Researcher: The target is a DUF1330 domain-containing protein from Burkholderiaceae: MSAYVVAEVEVKDRAAYESYLPIAAEALKIYGGKFIARGGVAEALEGEPAKPRVVIIEFASAEQARRWHSSPEYAPGLKMRQAAADARLLLVDGL

The starting binder is an antibody Fv: VH: QVQLVESGGGVVQPGGSLRLSCAASGFTFSDYSMHWVRQVPGKGLEWVAIIGKHGGAGYYADSVQGRFTISRDNSKKTLFLRMNSLRAEDTAVYYCAKTLSAGIGFDYWGQGTLVTVSS VL: DIQMTQSPSTLSASVGDRVTITCRASQGIDLFLAWYQQKPGKAPKLLIYKVSTLQSGVPSRFSGSGSGTEFTLTITSLQPEDFATYYCQQSLDSYTFGQGTKVEIK

Backbone model:
Amino acid sequence: MSAYVVAEVEVKDRAAYESYLPIAAEALKIYGGKFIARGGVAEALEGEPAKPRVVIIEFASAEQARRWHSSPEYAPGLKMRQAAADARLLLVDGL
Amino acid sequence: QVQLVESGGGVVQPGGSLRLSCAASGFTFSDYSMHWVRQVPGKGLEWVAIIGKHGGAGYYADSVQGRFTISRDNSKKTLFLRMNSLRAEDTAVYYCAKTLSAGIGFDYWGQGTLVTVSS
Amino acid sequence: DIQMTQSPSTLSASVGDRVTITCRASQGIDLFLAWYQQKPGKAPKLLIYKVSTLQSGVPSRFSGSGSGTEFTLTITSLQPEDFATYYCQQSLDSYTFGQGTKVEIK
């Protein structure tokens, strides 16, 4: 069953965040993550708006998404993102 | 001096197998992801596969998925590409390449090794 | 995968000329763009990464610019050693190269 990581990101340090992006993208490819949405316009149809940057990543399974998030490949990027931005990451089961 | 040296190319029949090797020196091999890129003589570049700095499963171009296996031995500073079920369209010069530490751009390449798949 | 289209395919120029090569992505690729130079019988050499950052040892006559889907490599005063084939590469969803641009002596 596919699974999705939904990230809402507020970038605090643009230069540091840009240094993070290549590390994140490489780790995603290695663990089979595919961008479905990446920082395009996100409109609140109801309720409070998401953080300014919304990213949606598809994985073949929730287990694969967890492997990515806890991976040695992503670990340096995780620290960089947390220092450069405020973020909320949700893992969502697909059908 | 960073150096990457490929070996193991040659002539094989369709359906055959080869294993390419890439010997690395002049940098901390285990700090970098490694890639294979191929080029049909007289044509453009085609990315083949990546392996992360700690090894594990690779990520592959659709054209080789299920037939090629990328691997590495960090203690021997060596990258490998095992190619099975070879086809005529796999004929190319195969390069190994190192990423920058930031993960964009291949800053060093080997000289390449020629693989020819023909009857 | 995101496709990369270079133009022109071939370009004739003289030493000292300003040369511009364009690369177009089928969708936005953010900072995930690199440029390479390749001479016959040699491996490619990285020139520029993250759109505009010059690789160490690359002469300052090379520069990169662009955003979104349109990117440009510029050589401001072509030298004899710059006659080569140039490739762009995206690394956002895969590692796709452009078809190449051959820069030839006029």

Where do they meet?

Modeller: Mainly along a target helix carrying Glu18, Leu21, Pro22, Ala25, Glu26, Lys29 and Ile30, plus strand residues Phe35 and Arg38 and a loop at Pro72. All structures and binding changes here are computed predictions, not observations. Numbering is sequential along each chain, and residues with no chain label are the target's.

Researcher: What does light-chain Leu31 to Phe, in CDR-L1, do?

Modeller: It scores above the start and becomes the running best. Leucine rests against Glu18 and Pro22; the larger ring keeps both and reaches Leu21, possibly covering more nonpolar surface.

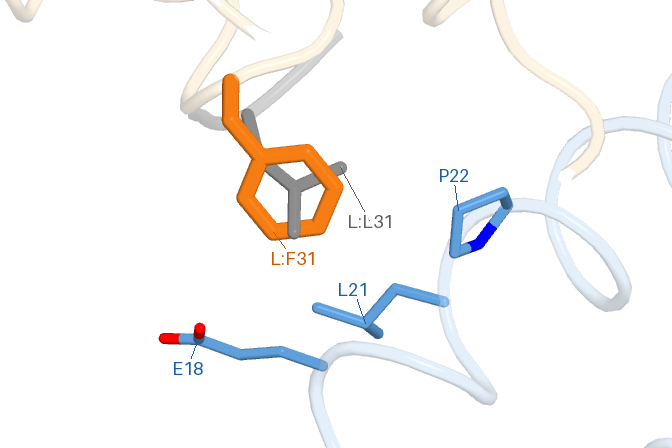
Light-chain Leu31 to Phe, with the old side chain gray, the new one orange, and target Glu18, Leu21 and Pro22 blue. Dashes in these pictures mark polar contacts in a single prediction; only those that persist from model to model count as bonds in the text.

Researcher: And heavy-chain Gly58 to Glu with Tyr59 to Thr, both in CDR-H2?

Modeller: The pair scores above the running best and is kept. Heavy-chain position 58 only grazes Ile30 either way. Where tyrosine lies against Lys29, threonine hydrogen-bonds to its backbone and touches Ile30. Heavy-chain Lys53 and Gly56 gain backbone hydrogen bonds with Glu73 and Arg67 respectively, while light-chain Leu92 loses its bond to Lys29. A smaller side chain may let the loop settle closer, but this step cannot separate the swaps.

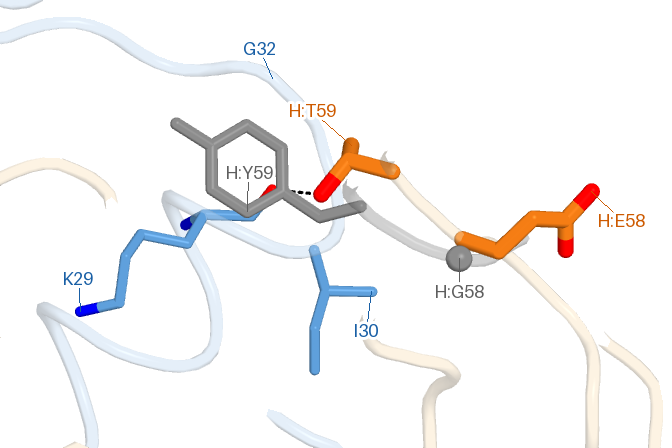
Heavy-chain Tyr59 to Thr and Gly58 to Glu beside target Lys29, Ile30 and Gly32.

Researcher: What about light-chain Ser94 to Thr, in CDR-L3?

Modeller: It scores about level, so serine stays. Both merely brush Lys29, apparently leaving the extra methyl little to do.

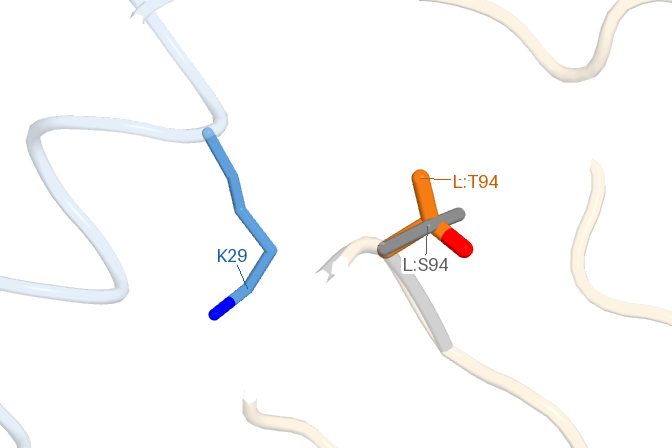
Light-chain Ser94 to Thr near target Lys29.

Researcher: Heavy-chain His54 to Ser, in CDR-H2?

Modeller: This scores above the running best and is carried forward. Serine keeps histidine's contact with Pro72 and adds backbone and side-chain hydrogen bonds to Glu73, while heavy-chain Lys53 now meets Pro72. A small hydroxyl donor seems to suit this acidic spot.

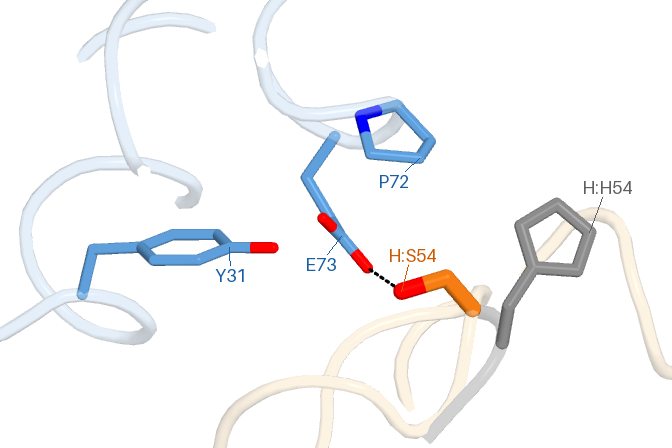
Heavy-chain His54 to Ser with target Tyr31, Pro72 and Glu73.

Researcher: How does heavy-chain Ile50 to Tyr, in the same loop, fare?

Modeller: It scores far below the running best and is dropped. Isoleucine sits against Ile30, a nonpolar match. The variant cannot be placed reliably on the target, so crowding by the ring is only a guess.

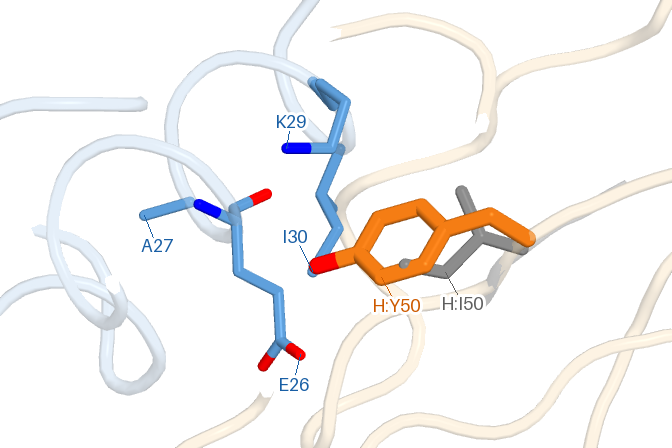
Heavy-chain Ile50 to Tyr, laid onto the earlier design's pose, with target Glu26, Ala27, Lys29 and Ile30.

Researcher: Heavy-chain Gly55 to Ala with Ala57 to Leu, also in CDR-H2?

Modeller: Together they score far below, and neither is kept. The glycine's faint touch on Glu73 gives way to no stable contact. Leucine keeps the old alanine's contact with Tyr31 but loses Ile30. Heavy-chain Lys53 leaves Pro72, though heavy-chain Thr59 gains a bond to Ile30's backbone. Either swap could be distorting the loop.

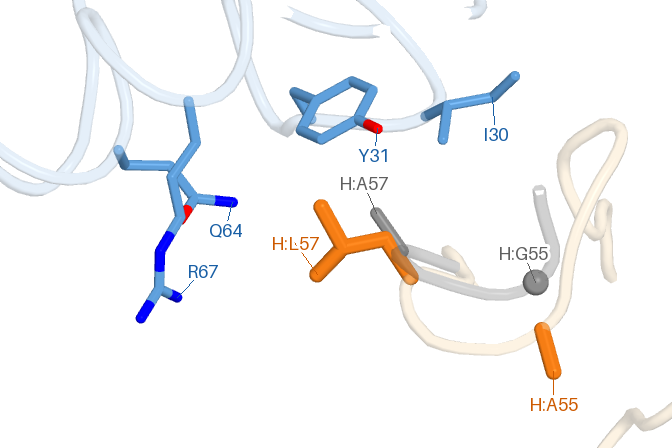
Heavy-chain Ala57 to Leu and Gly55 to Ala near target Ile30, Tyr31, Gln64 and Arg67.

Researcher: Heavy-chain Ile50 to Phe, with light-chain Ser91 to Thr in CDR-L3?

Modeller: That scores far below the running best and is discarded. The isoleucine touches Ile30 and the serine makes a backbone hydrogen bond to Lys29, but their replacements have no trustworthy pose. A ring again looks suspect at heavy-chain position 50, although the threonine may contribute.

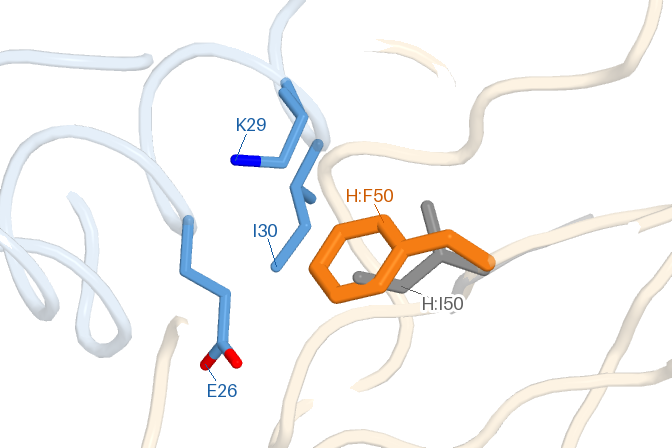
Heavy-chain Ile50 to Phe, laid onto the earlier design's pose, with target Glu26, Lys29 and Ile30.

Researcher: What happens with light-chain Leu92 to Asn, in CDR-L3?

Modeller: It scores below, so leucine stays. Packing against Phe35 and Arg38 is traded for a hydrogen bond to Arg38. The salt bridge from light-chain Asp30 to Arg38 disappears, light-chain Phe31 leaves Glu18, and heavy-chain Thr59 bonds to Ile30's backbone instead of packing there. The new polar contacts seem not to repay those losses.

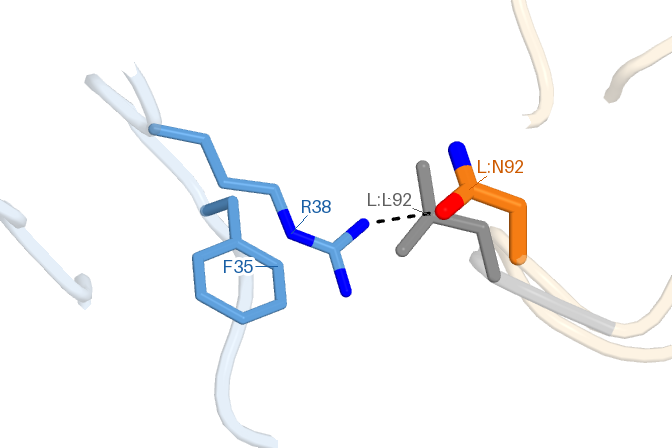
Light-chain Leu92 to Asn beside target Phe35 and Arg38.

Researcher: And light-chain Phe31 to Leu?

Modeller: The two score about the same, and phenylalanine remains. Leucine holds Glu18 and Pro22 but gives up Leu21, while light-chain Asp30 adds packing against Arg38. The ring's earlier advantage does not show in this background, so its Leu21 contact looks dispensable.

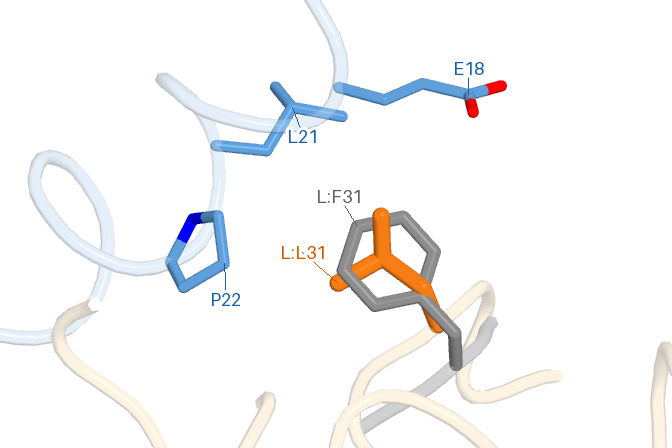
Light-chain Phe31 to Leu with target Glu18, Leu21 and Pro22.

Researcher: Heavy-chain Ser33 to His, in CDR-H1, with heavy-chain Ala57 to His?

Modeller: This step scores level with the running best and is not adopted. Heavy-chain His33 exchanges serine's hydrogen bond to Glu26 for contact with Ile30 and Glu73. Heavy-chain His57 keeps Tyr31, reaches Gln64, and hydrogen-bonds to Gln64 and Ile30's backbone. Light-chain Tyr95 picks up Glu26. The richer contacts bring no predicted gain, though the swaps could offset each other.

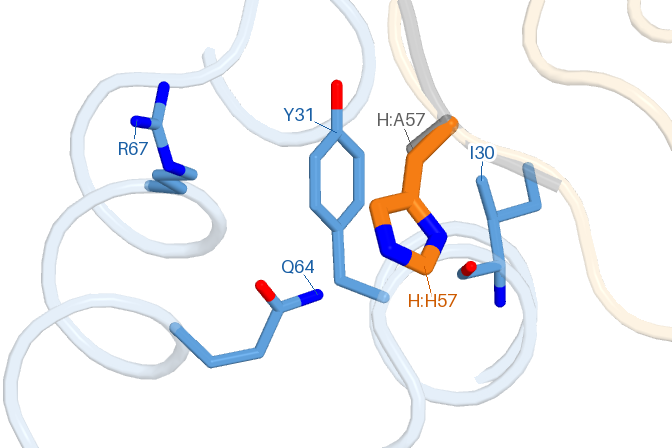
Heavy-chain Ala57 to His among target Ile30, Tyr31, Gln64 and Arg67.

Researcher: Light-chain Phe32 to Ile, in CDR-L1?

Modeller: Isoleucine scores below phenylalanine, which stays. The ring spans Leu21, Pro22 and Ala25; isoleucine misses Ala25, and heavy-chain Ser54 slips off Pro72. New backbone hydrogen bonds to Glu26 and Arg38 elsewhere apparently cannot make up for the reduced coverage.

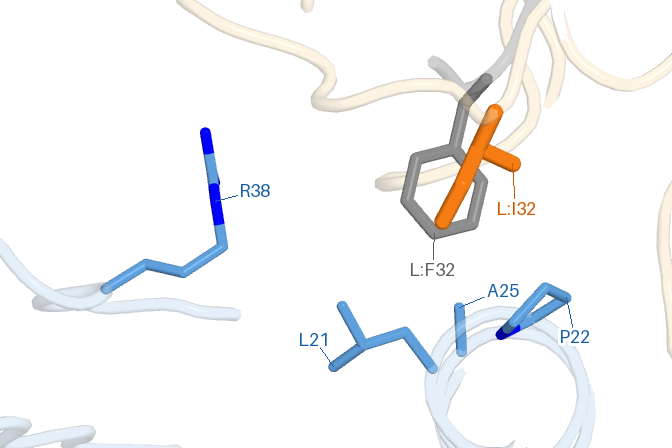
Light-chain Phe32 to Ile near target Leu21, Pro22, Ala25 and Arg38.

Researcher: How about light-chain Tyr95 to Ile, in CDR-L3?

Modeller: It scores roughly even, leaving the running best unchanged. Either side chain lies against Lys29, which suggests that contact needs no ring. Heavy-chain Thr59 loses its packing with Ile30 at no evident cost.

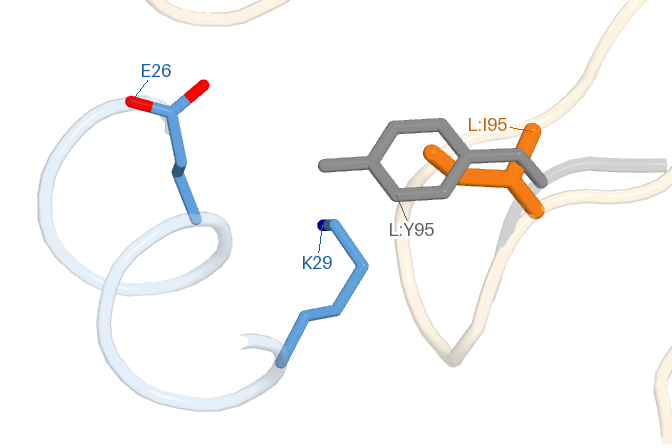
Light-chain Tyr95 to Ile beside target Glu26 and Lys29.

Researcher: Heavy-chain Ala57 to Val with light-chain Phe31 to Met?

Modeller: The combination scores far below and is set aside. Valine loses alanine's contact with Tyr31 and only skims Ile30, whereas methionine retains Glu18, Leu21 and Pro22. That points toward the branched valine, but neither swap is tested alone.

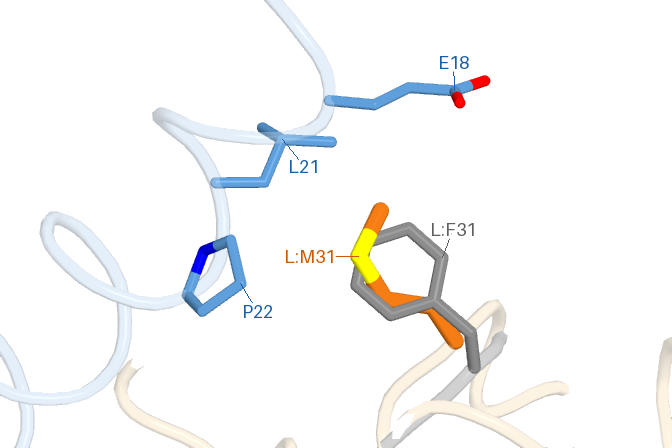
Light-chain Phe31 to Met with target Glu18, Leu21 and Pro22.

Researcher: Heavy-chain Thr59 to Val?

Modeller: Valine scores below the running best, so threonine stays. It has a similar shape and still touches Ile30, but lacks the hydroxyl that bonds to Lys29's backbone. That bond probably matters, since the design falls back even as heavy-chain Ile50 gains contact with Glu26.

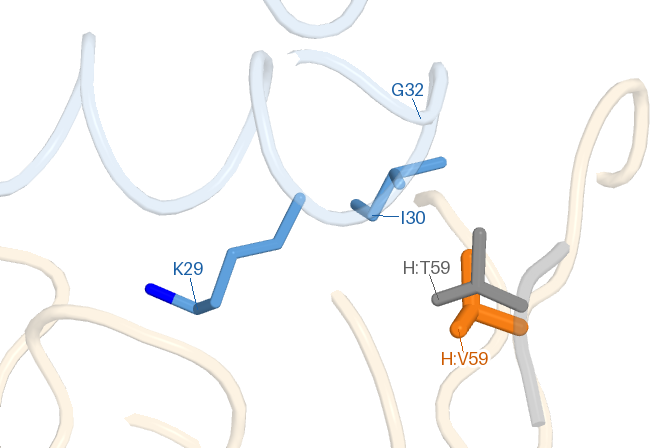
Heavy-chain Thr59 to Val near target Lys29, Ile30 and Gly32.

Researcher: Heavy-chain Thr59 to Tyr with light-chain Phe32 to Leu?

Modeller: They score far below and are not kept. Tyrosine touches Lys29 and Ile30 without threonine's hydrogen bond, and leucine holds Pro22 but loses Leu21 and Ala25. Light-chain Ser91 and Tyr95 release Lys29, while contacts form at Glu26. Both swaps plausibly cost something.

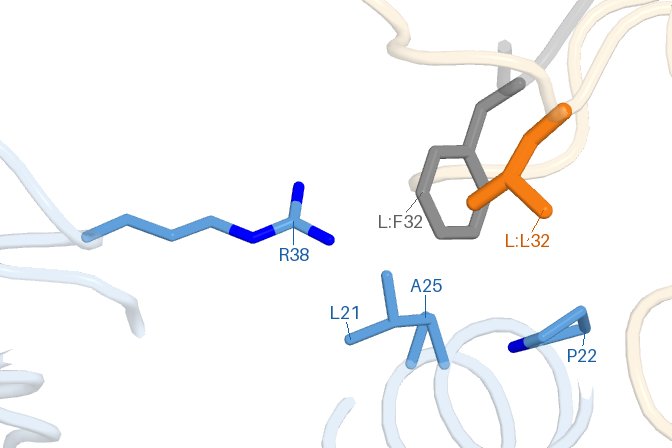
Light-chain Phe32 to Leu beside target Leu21, Pro22, Ala25 and Arg38.

Researcher: Heavy-chain Ser33 to Arg with light-chain Phe32 to Leu?

Modeller: This pair scores far below the running best, which stands. It replaces the serine bonded to Glu26 and the ring covering Leu21, Pro22 and Ala25. Arginine might seem a natural partner for glutamate, but no dependable pose emerges, so contacts cannot explain the result.

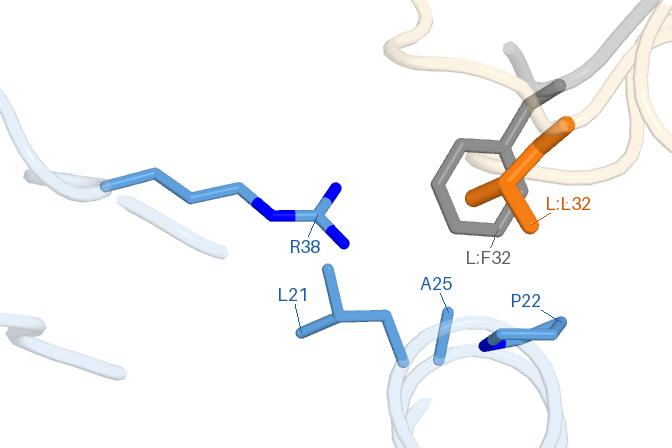
Light-chain Phe32 to Leu with target Leu21, Pro22, Ala25 and Arg38.

Researcher: Where does that leave the design?

Modeller: The overall best carries light-chain Leu31 to Phe and heavy-chain Gly58 to Glu, Tyr59 to Thr and His54 to Ser. It scores far above the start, with a confidently predicted interface.

Its sequence is: VH: QVQLVESGGGVVQPGGSLRLSCAASGFTFSDYSMHWVRQVPGKGLEWVAIIGKSGGAETYADSVQGRFTISRDNSKKTLFLRMNSLRAEDTAVYYCAKTLSAGIGFDYWGQGTLVTVSS VL: DIQMTQSPSTLSASVGDRVTITCRASQGIDFFLAWYQQKPGKAPKLLIYKVSTLQSGVPSRFSGSGSGTEFTLTITSLQPEDFATYYCQQSLDSYTFGQGTKVEIK

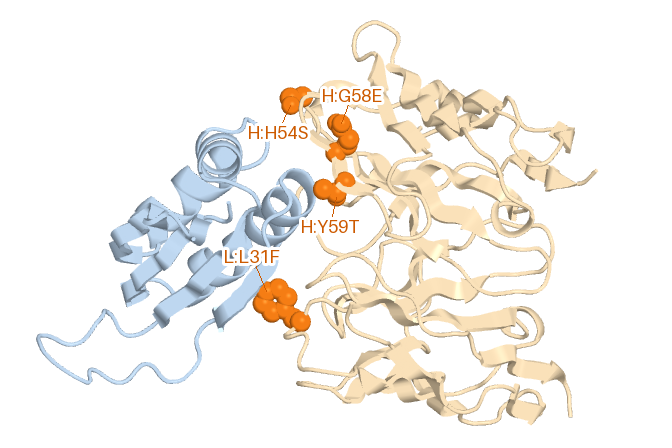
The whole final complex, with the target pale blue, the binder pale orange and side chains differing from the start as orange spheres.

Researcher: What does this target want from a binder?

Modeller: The predictions favor small hydroxyl side chains in CDR-H2: heavy-chain Ser54 for Glu73, and heavy-chain Thr59 for Lys29's backbone. They favor nonpolar cover from the light chain, with its aromatic Phe32 across Leu21, Pro22 and Ala25, and its Leu92 against Phe35 and Arg38, beside its Asp30 salt bridge. Light-chain positions 31, 94 and 95 look more forgiving.

They disfavor rings at heavy-chain position 50, smaller aliphatic residues at light-chain 32 and asparagine at light-chain 92. At heavy-chain 57, alanine looks safer than leucine or valine, though that evidence comes from paired swaps, and the tolerated histidine pair argues against size alone. Extra hydrogen bonds are not expected to help when they displace good packing.